Engineer: What surface does this nanobody cover on its target, a glycoside hydrolase family 19 catalytic domain-containing protein from Alphaproteobacteria?

The target is: MDFDRIRPLFGGRLTQAQVTGLNCILHATAQLPVTYRAYLLATAFHETARTMQPITERGTLDYFRRYEPETAIGRRLGNVRAGDGYLFRGRGYVQITGRTNYATAGRKLGLDLVGNPDLALRGDIAAQIMVRGSGEGWFTGRKLADYLDRSPPDHVNARRVINGTDRAALIAGHARSFEAAL

The starting nanobody is: QVQLVESGGGLVQPGGSLRLSCAASGFDFSGSFMNWVRQPPGKGLEWVSGISGDGEDKVYADSVEGRFTIIRDNDKKMVYLQMTSLKTEDTAVYYCAKDGKENPIGLGFFIRHEGQGTQVTVSS

Here is the predicted structure of the unmutated complex.
């Protein structure tokens, strides 16, 4: 990757942590098409607030009541016990959230993520969750191939792999900048 | 472009009431979880309340539960915070904040406020 071409996205400087995170994702995506690699880099750039680190969702216990089993969101996330909202809060490059998603990712990776959710903060595990989850449709049922294998590639709707259309055009623009550096 | 414009703040005495408003544009409002956050003087952001896109789920911080009510109007793209029994500890700049998720399946959340906020001052 040409780090000089992406440095402007980071305000003109790259921290050591950002370089480490970039290299972690580049390693995890080495066998993917350039379009896929660039889009996943842009996703991590957005979802980690540009830190390129596998971060934890911020909030108080009160805030995480939104994910408790009593809420429609909590039930959709498969949360079933009091405290699941905090326990299975967002982690990693894609901010994996909810008991069902932690269980699915754990099963797919051969890890006990439900029993050890902080494992989703390890760079290698966070990158595997992002790469496999996005390629296999773990989060929304939609896959990178559904959008990025189109002619021309549909960078805007690729956002639906992990979210609706929130910031879709912005992230598509970041993906083009990362692609130019690969 | 996401825009959130807060209004309705002011100076009130303890025990008083205010209704804050947030006008939203530039995104799928009815599909978005909406929040109120506040920043007390010299402190960081504190989450106050949230409401699901269809309005069915409302959640509150312990410090405001029973005193504040979050309301949305999807036709007008508005979120409101009805505040009653105000305390001096409620003094803050209040921000409306959109969930980064439009469909919160499998994703975490960052609170992102876009507006200037509205000042609420509770003083004798």
């Amino acid at each position: 990757m040409d780090f000089d071409r992406i440095r402007p996205l980071f305000g003109g400087r790259l921290t050591q942590a950002q370089v480490t995170g970039l290299n972690c994702i580049l390693h995890a995506t080495a066998q993917l098409p350039v379009t896929y690699r660039a889009y996943l880099l842009a996703t991590a750039f957005h979802e980690t607030a540009r830190t390129m680190q596998p971060i934890t969702e911020r909030g108080t216990l009160d805030y995480f009541r939104r994910y408790e089993p009593e809420t429609a969101i909590g039930r959709r996330l498969g949360n079933v016990r009091a405290g699941d909202g905090y326990l299975f809060r967002g982690r990693g490059y894609v901010q994996i959230t909810g008991r069902t998603n932690y269980a699915t990712a754990g099963r797919k990776l051969g890890l006990d993520l439900v029993g050890n959710p902080d494992l989703a903060l390890r760079g290698d595990i966070a990158a595997q969750i992002m790469v496999r989850g996005s390629g296999e449709g773990w989060f929304t049922g939609r896959k990178l191939a559904d959008y990025l294998d189109r002619s021309p590639p549909d960078h805007v709707n690729a956002r639906r792999v992990i979210n609706g259309t929130d910031r879709a055009a912005l992230i598509a623009g970041h993906a083009r900048s990362f692609e130019a550096a690969l | 472009q996401v825009q959130l414009v807060e209004s309705g703040g002011g100076l009130v005495q303890p025990g008083g009431s205010l209704r804050l408003s947030c006008a939203a544009s530039g995104f799928d409002f009815s599909g978005s979880f909406m929040n109120w956050v506040r920043q007390p003087p010299g402190k960081g952001l504190e989450w106050v309340s949230g409401i699901s896109g269809d309005g069915e789920d409302k959640v509150y911080a312990d410090s405001v539960e029973g005193r504040f009510t979050i309301i949305r109007d999807n036709d007008k793209k508005m979120v409101y915070l009805q505040m009653t029994s105000l305390k001096t500890e409620d003094t803050a700049v209040y921000y409306c904040a959109k969930d980064g998720k439009e469909n919160p399946i499998g994703l975490g959340f960052f609170i992102r406020h876009e507006g200037q906020g509205t000042q609420v001052t509770v003083s004798s």

Analyst: It covers a largely helical patch around target Tyr63, Arg65, Arg66 and Ile73, and reaches a loop carrying target Asn163, Asp166 and Arg167. Numbering is sequential along each chain and follows no antibody scheme. All structures and binding effects here are model predictions, and experiments might show otherwise.

Engineer: The first step is p.Pro104Gly, replacing a binder proline that rests against target Arg76. What happens?

Analyst: It is predicted to boost binding greatly and is carried forward. The glycine only grazes target Leu77, but binder Lys101 gains a hydrogen bond to target Thr97, and binder Leu107 meets target Gln95. Removing the rigid ring probably lets the loop settle more closely.

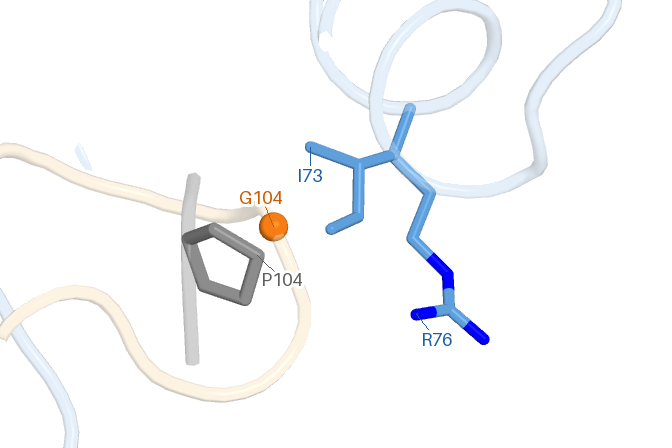
The p.Pro104Gly replacement, with the old side chain in gray, the new residue in orange, and target Ile73 and Arg76 in blue. Only one of the repeated predictions is pictured each time, with dashes for its possible hydrogen bonds; some don't hold up in repeat predictions, and the text doesn't count them.

Engineer: Binder Val59 lies against target Arg65 and Arg66. What does p.Val59Pro do?

Analyst: It underperforms badly in silico, so valine stays. No reliable pose emerges to show new contacts. Proline may distort the strand where neighboring binder Tyr60 makes a backbone hydrogen bond to target Arg65.

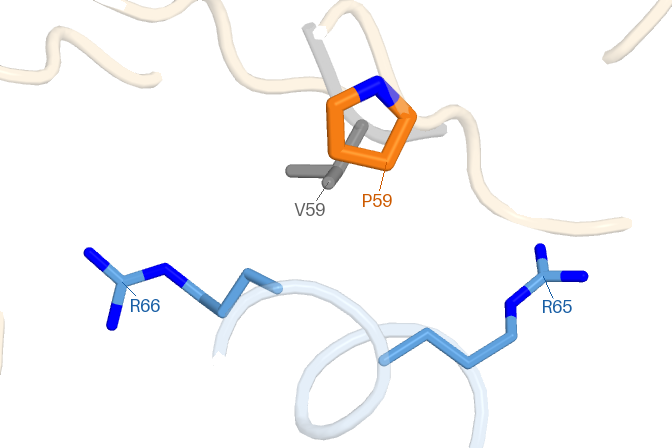
The p.Val59Pro replacement beside target Arg65 and Arg66.

Engineer: And p.Phe109Tyr, where the binder's phenylalanine has no consistent target contact?

Analyst: Predicted binding is about the same, and the replacement is not kept. The tyrosine reaches target Asp166, but that touch apparently adds little.

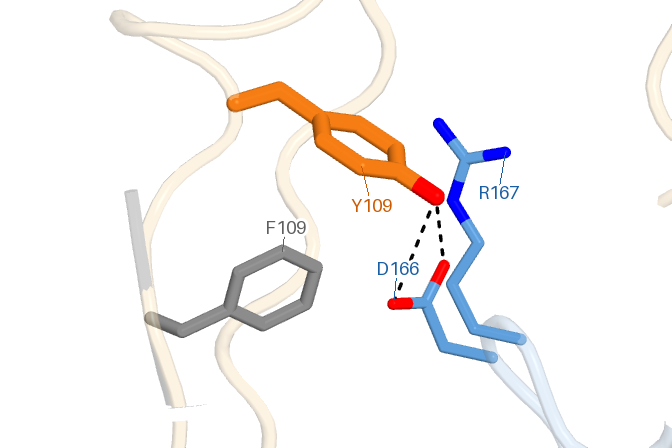
The p.Phe109Tyr replacement near target Asp166 and Arg167, with the old binder overlaid on the new pose.

Engineer: Next is p.Phe33Tyr + p.Phe109Gly + p.Phe110Arg. Binder Phe33 contacts target Arg66 and Ile73, binder Phe109 has no regular partner, and binder Phe110 leans on target Ala49.

Analyst: Together they far outperform the best design so far in silico, and all three are kept. Binder Tyr33 holds the same partners, Gly109 still has none, and Arg110 only brushes target Ala49. Binder Asp57 gains a hydrogen bond to the backbone of target Ile73, and binder Glu102 meets target Gly164, while binder Lys101 loses its packing against target Tyr67 and Thr97. Shedding two aromatic rings may help the loop reseat, but no single replacement can take the credit.

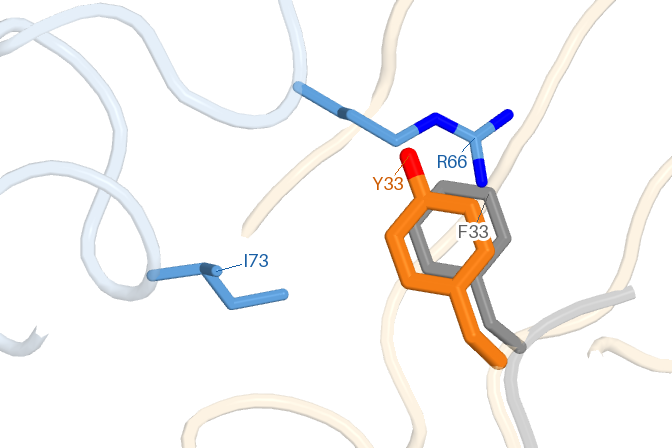
The p.Phe33Tyr replacement with target Arg66 and Ile73.

Engineer: Binder Gly100 hydrogen-bonds through its backbone to target Asn163. How does p.Gly100Ile fare?

Analyst: It is predicted to diminish binding and is dropped. Isoleucine just skims target Asp166, and the hydrogen bond disappears, as does the salt bridge from binder Lys98 to that aspartate. A branched side chain probably crowds this close approach.

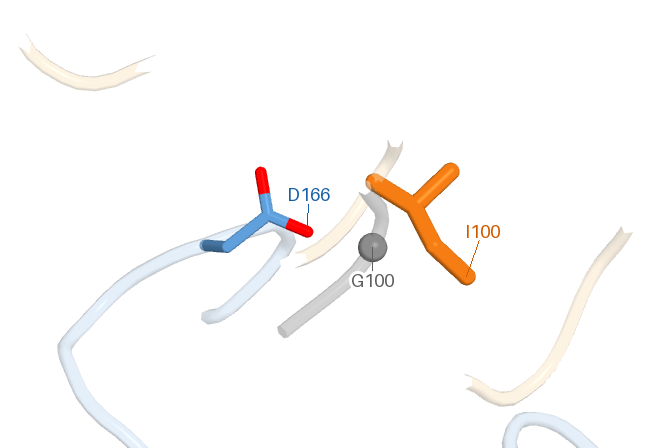
The p.Gly100Ile replacement beside target Asp166.

Engineer: What about p.Gly100Ser, at that same hydrogen-bonding glycine?

Analyst: The prediction hardly moves, so glycine stays. Serine preserves the backbone bond to target Asn163, and binder Arg110 gains one to the backbone of target Glu47. There seems to be room for a small side chain.

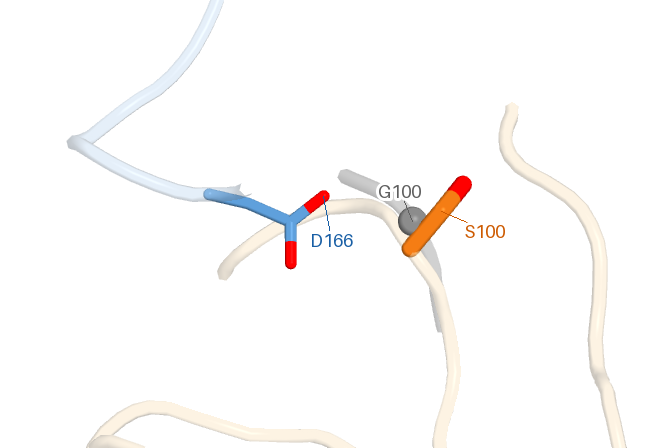
The p.Gly100Ser replacement beside target Asp166.

Engineer: Now take p.Ser52Asp + p.Gly53Pro + p.Gly100Ser. In the binder, Ser52 grazes target Ile73, Gly53 has no stable contact, and Gly100 has its backbone bond.

Analyst: This combination underperforms in silico and is set aside. Binder Asp52 brushes target Ala72, binder Pro53 finds no partner, and binder Ser100 retains the bond. Binder Asp57 loses its packing against target Ala72 and its bond to target Ile73. Since the serine alone is neutral, one or both of the other replacements probably disturb the loop carrying Asp57.

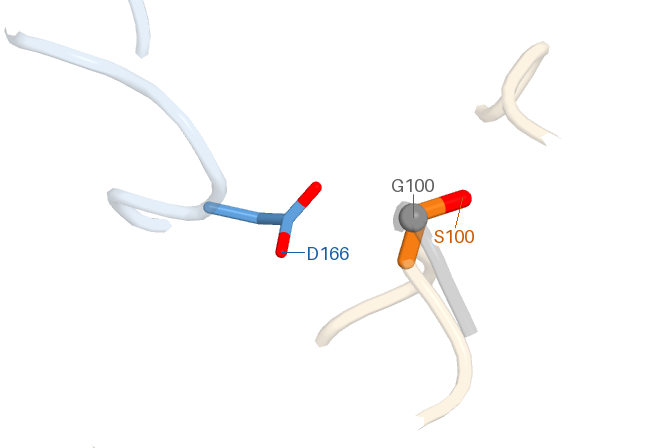
The p.Gly100Ser replacement from this combination, with target Asp166.

Engineer: Binder Arg112 sits against target Arg167, positive beside positive. What comes of p.Arg112Lys?

Analyst: The two designs are roughly level in silico, and arginine remains. Lysine gives up the packing but stays near target Arg167, so any repulsion presumably persists.

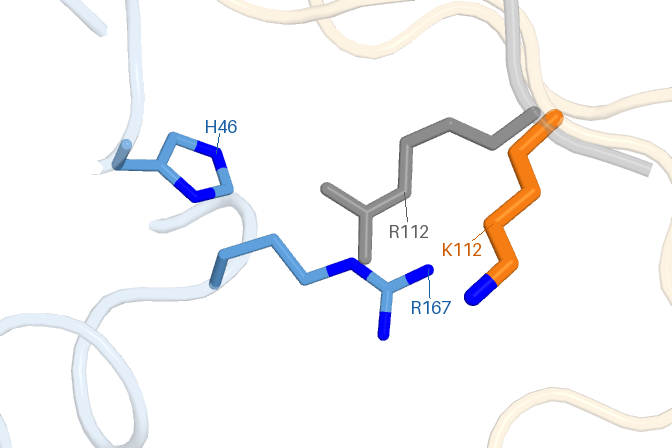
The p.Arg112Lys replacement with target His46 and Arg167.

Engineer: How about p.Val59Ser, at the valine lying against target Arg65 and Arg66?

Analyst: Serine is predicted to diminish binding sharply and is not adopted. It makes only glancing contact with target Arg66, and binder Asp57 loses its bond to target Ile73. Arginine has a hydrocarbon stalk beneath its charged tip, and valine probably covers those stalks better than a smaller, polar residue can.

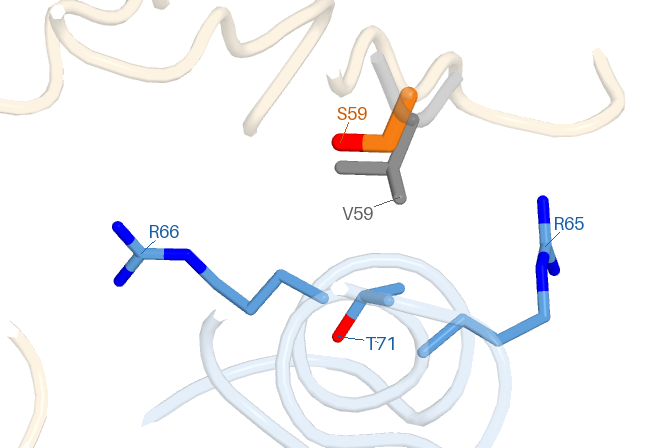
The p.Val59Ser replacement with target Arg65, Arg66 and Thr71.

Engineer: And p.Val59Glu, putting an acid where valine meets those two arginines?

Analyst: In silico it underperforms by a wide margin, so valine stays again. With no dependable pose, the reason is uncertain. Despite its complementary charge, glutamate may be too long and polar for a snug nonpolar contact.

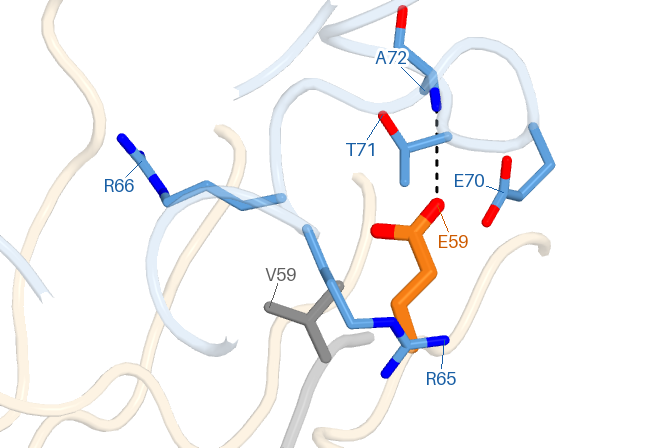
The p.Val59Glu replacement with target Arg65, Arg66, Glu70, Thr71 and Ala72.

Engineer: Consider p.Asp57Gln + p.Lys98Ala + p.Arg112Gln. Binder Asp57 touches target Thr71 and bonds to the backbone of target Ala72 and Ile73. Binder Lys98 pairs with target Asp166, and binder Arg112 contacts target Arg167.

Analyst: The set is predicted to diminish binding severely and is discarded. It yields no trustworthy pose. Losing the aspartate's hydrogen bonds and the lysine's salt bridge could loosen both sides of the interface, but the three effects cannot be separated.

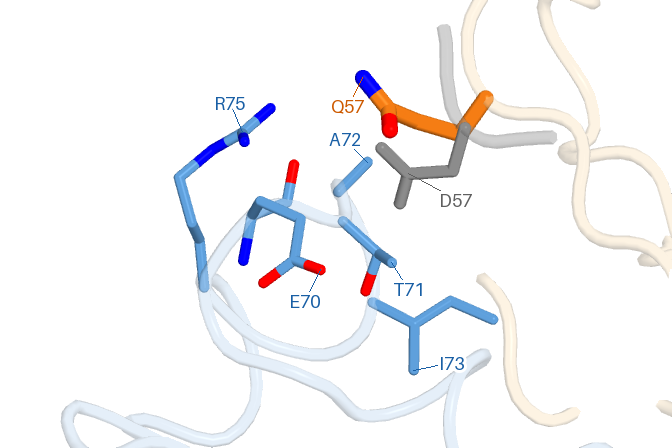
The p.Asp57Gln replacement with target Glu70, Thr71, Ala72, Ile73 and Arg75.

Engineer: What of p.Gly100Tyr + p.Asn103Ile + p.Leu107Phe? Binder Gly100 bonds to target Asn163, binder Asn103 skims target Ile73 and Arg76, and binder Leu107 nestles among target Val94, Gln95, Ile96, Phe139 and Ile162.

Analyst: The variant underperforms in silico and is not kept. The pose shifts, with binder Tyr100 against target Arg167, binder Ile103 against target Gln95, and binder Phe107 lacking a lasting contact. Vacating the leucine's largely hydrophobic pocket is a plausible cost, whichever replacement causes it.

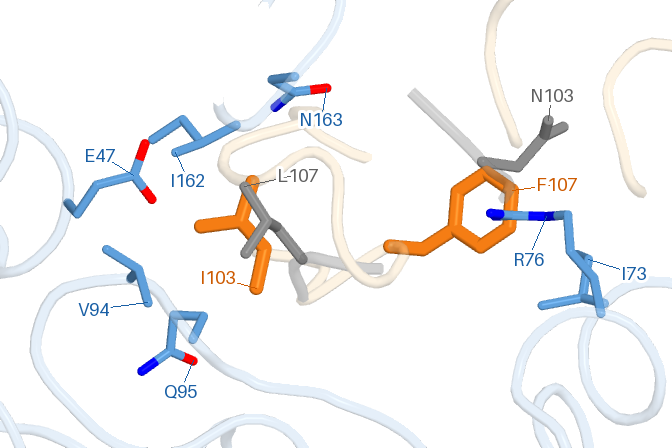
The p.Asn103Ile + p.Leu107Phe replacements near target Ile73, Arg76, Val94, Gln95 and Ile162, with the old binder overlaid on the new pose.

Engineer: Back at the binder arginine touching target Arg167, what does p.Arg112Trp do?

Analyst: Tryptophan is predicted to diminish binding, so it is left out. It still contacts target Arg167 and removes the like-charge pairing, but binder Leu107 loses target Ile96 and Phe139. The bulky ring may disturb the loop's fit from a distance.

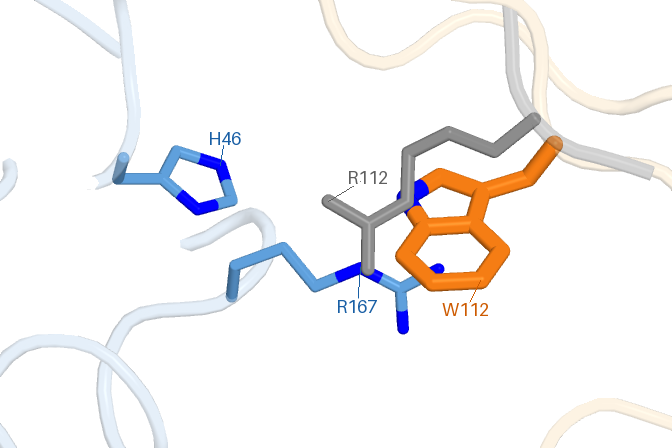
The p.Arg112Trp replacement with target His46 and Arg167.

Engineer: Another step combines p.Gly100Tyr + p.Leu107Thr + p.Gly108Tyr. Beforehand, binder Gly100 has its backbone bond, Leu107 fills its pocket, and Gly108 lightly touches target Glu47 and Gln95.

Analyst: This one underperforms heavily in silico and is dropped. In a shifted pose, binder Tyr100 keeps the bond and meets target Asp166. Binder Thr107 and Tyr108 make backbone bonds to target Glu47, with Tyr108 also against target Ala49. The leucine's pocket contacts and binder Lys98's salt bridge are gone, and the new bonds apparently cannot compensate.

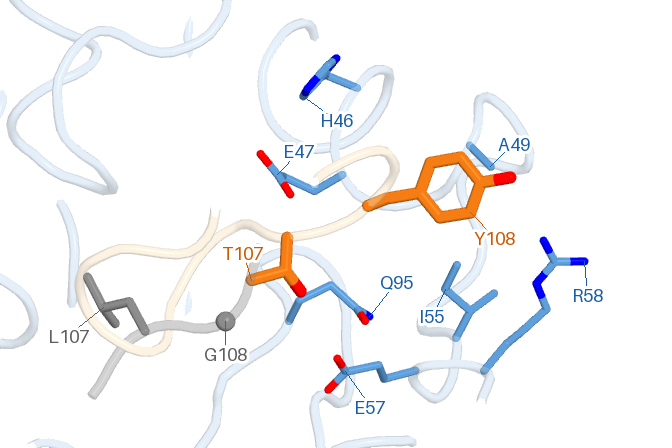
The p.Leu107Thr + p.Gly108Tyr replacements near target His46, Glu47, Ala49 and Gln95, with the old binder overlaid on the new pose.

Engineer: Binder Ser32 has no consistent target partner. What happens with p.Ser32Tyr?

Analyst: It is predicted to boost binding and is carried forward. The tyrosine lies against target Asp166, and binder Glu102 gains a hydrogen bond to the backbone of target Gly164, although binder Ile111 loosens from target Tyr63. The longer side chain likely spans a gap that serine cannot.

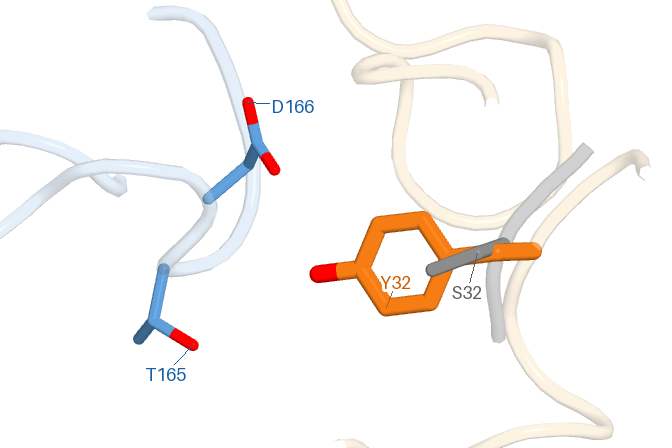
The p.Ser32Tyr replacement with target Thr165 and Asp166.

Engineer: And p.Ile111Pro, where the isoleucine now only grazes target Tyr63 and Arg66?

Analyst: Predicted binding is essentially unchanged, so isoleucine stays. Proline settles against target Tyr63 while binder Ile105 loses target Arg76, perhaps an even trade.

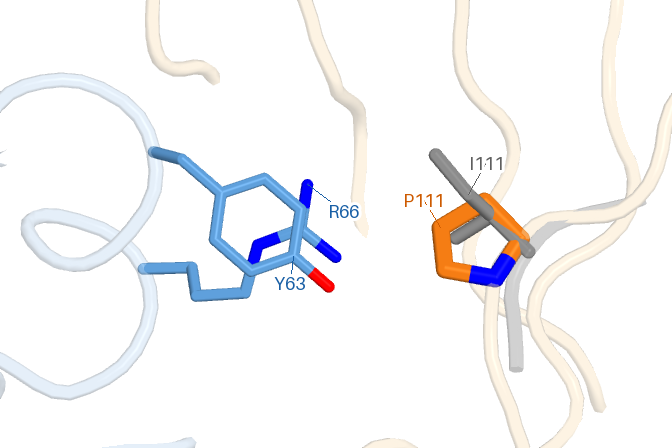
The p.Ile111Pro replacement with target Tyr63 and Arg66.

Engineer: Which design comes out best overall?

Analyst: The one carrying p.Ser32Tyr + p.Phe33Tyr + p.Pro104Gly + p.Phe109Gly + p.Phe110Arg. It far outperforms the start in silico, and its interface is predicted with confidence.

Its sequence is: QVQLVESGGGLVQPGGSLRLSCAASGFDFSGYYMNWVRQPPGKGLEWVSGISGDGEDKVYADSVEGRFTIIRDNDKKMVYLQMTSLKTEDTAVYYCAKDGKENGIGLGGRIRHEGQGTQVTVSS

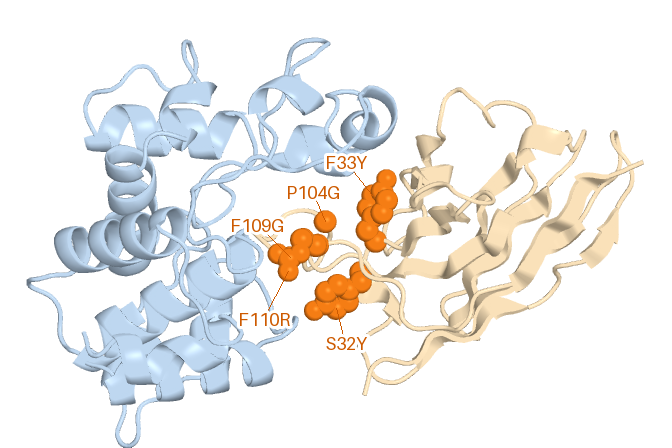
The whole final complex, with the target in pale blue, the binder in pale orange, and side chains that differ from the start as orange spheres.

Engineer: So what does this target want from a binder?

Analyst: On the helical patch, the predictions favor compact, nonpolar binder Val59 against target Arg65 and Arg66. Around it, binder Tyr33 lays a ring against target Arg66 and Ile73, binder Asp99 pairs with that arginine, and binder Asp57 offers a short acid to the backbone of target Ala72 and Ile73.

At the target's loop, they favor binder Tyr32 and positively charged Lys98 against target Asp166, with glycine or serine at binder position 100 beside target Asn163. The binder's long loop does best with flexible Gly104 and with aliphatic Leu107 against target Ile96, Phe139 and Ile162. Support for binder Tyr33, Asp57, Lys98, Leu107, Gly109 and Arg110 comes only from contacts and combined replacements, and for Asp99 from contacts alone.

The predictions argue against proline, serine or glutamate at binder position 59, bulk at 100 and tryptophan at 112. They also disfavor changes that gain new contacts at the expense of the leucine's pocket or the lysine's salt bridge.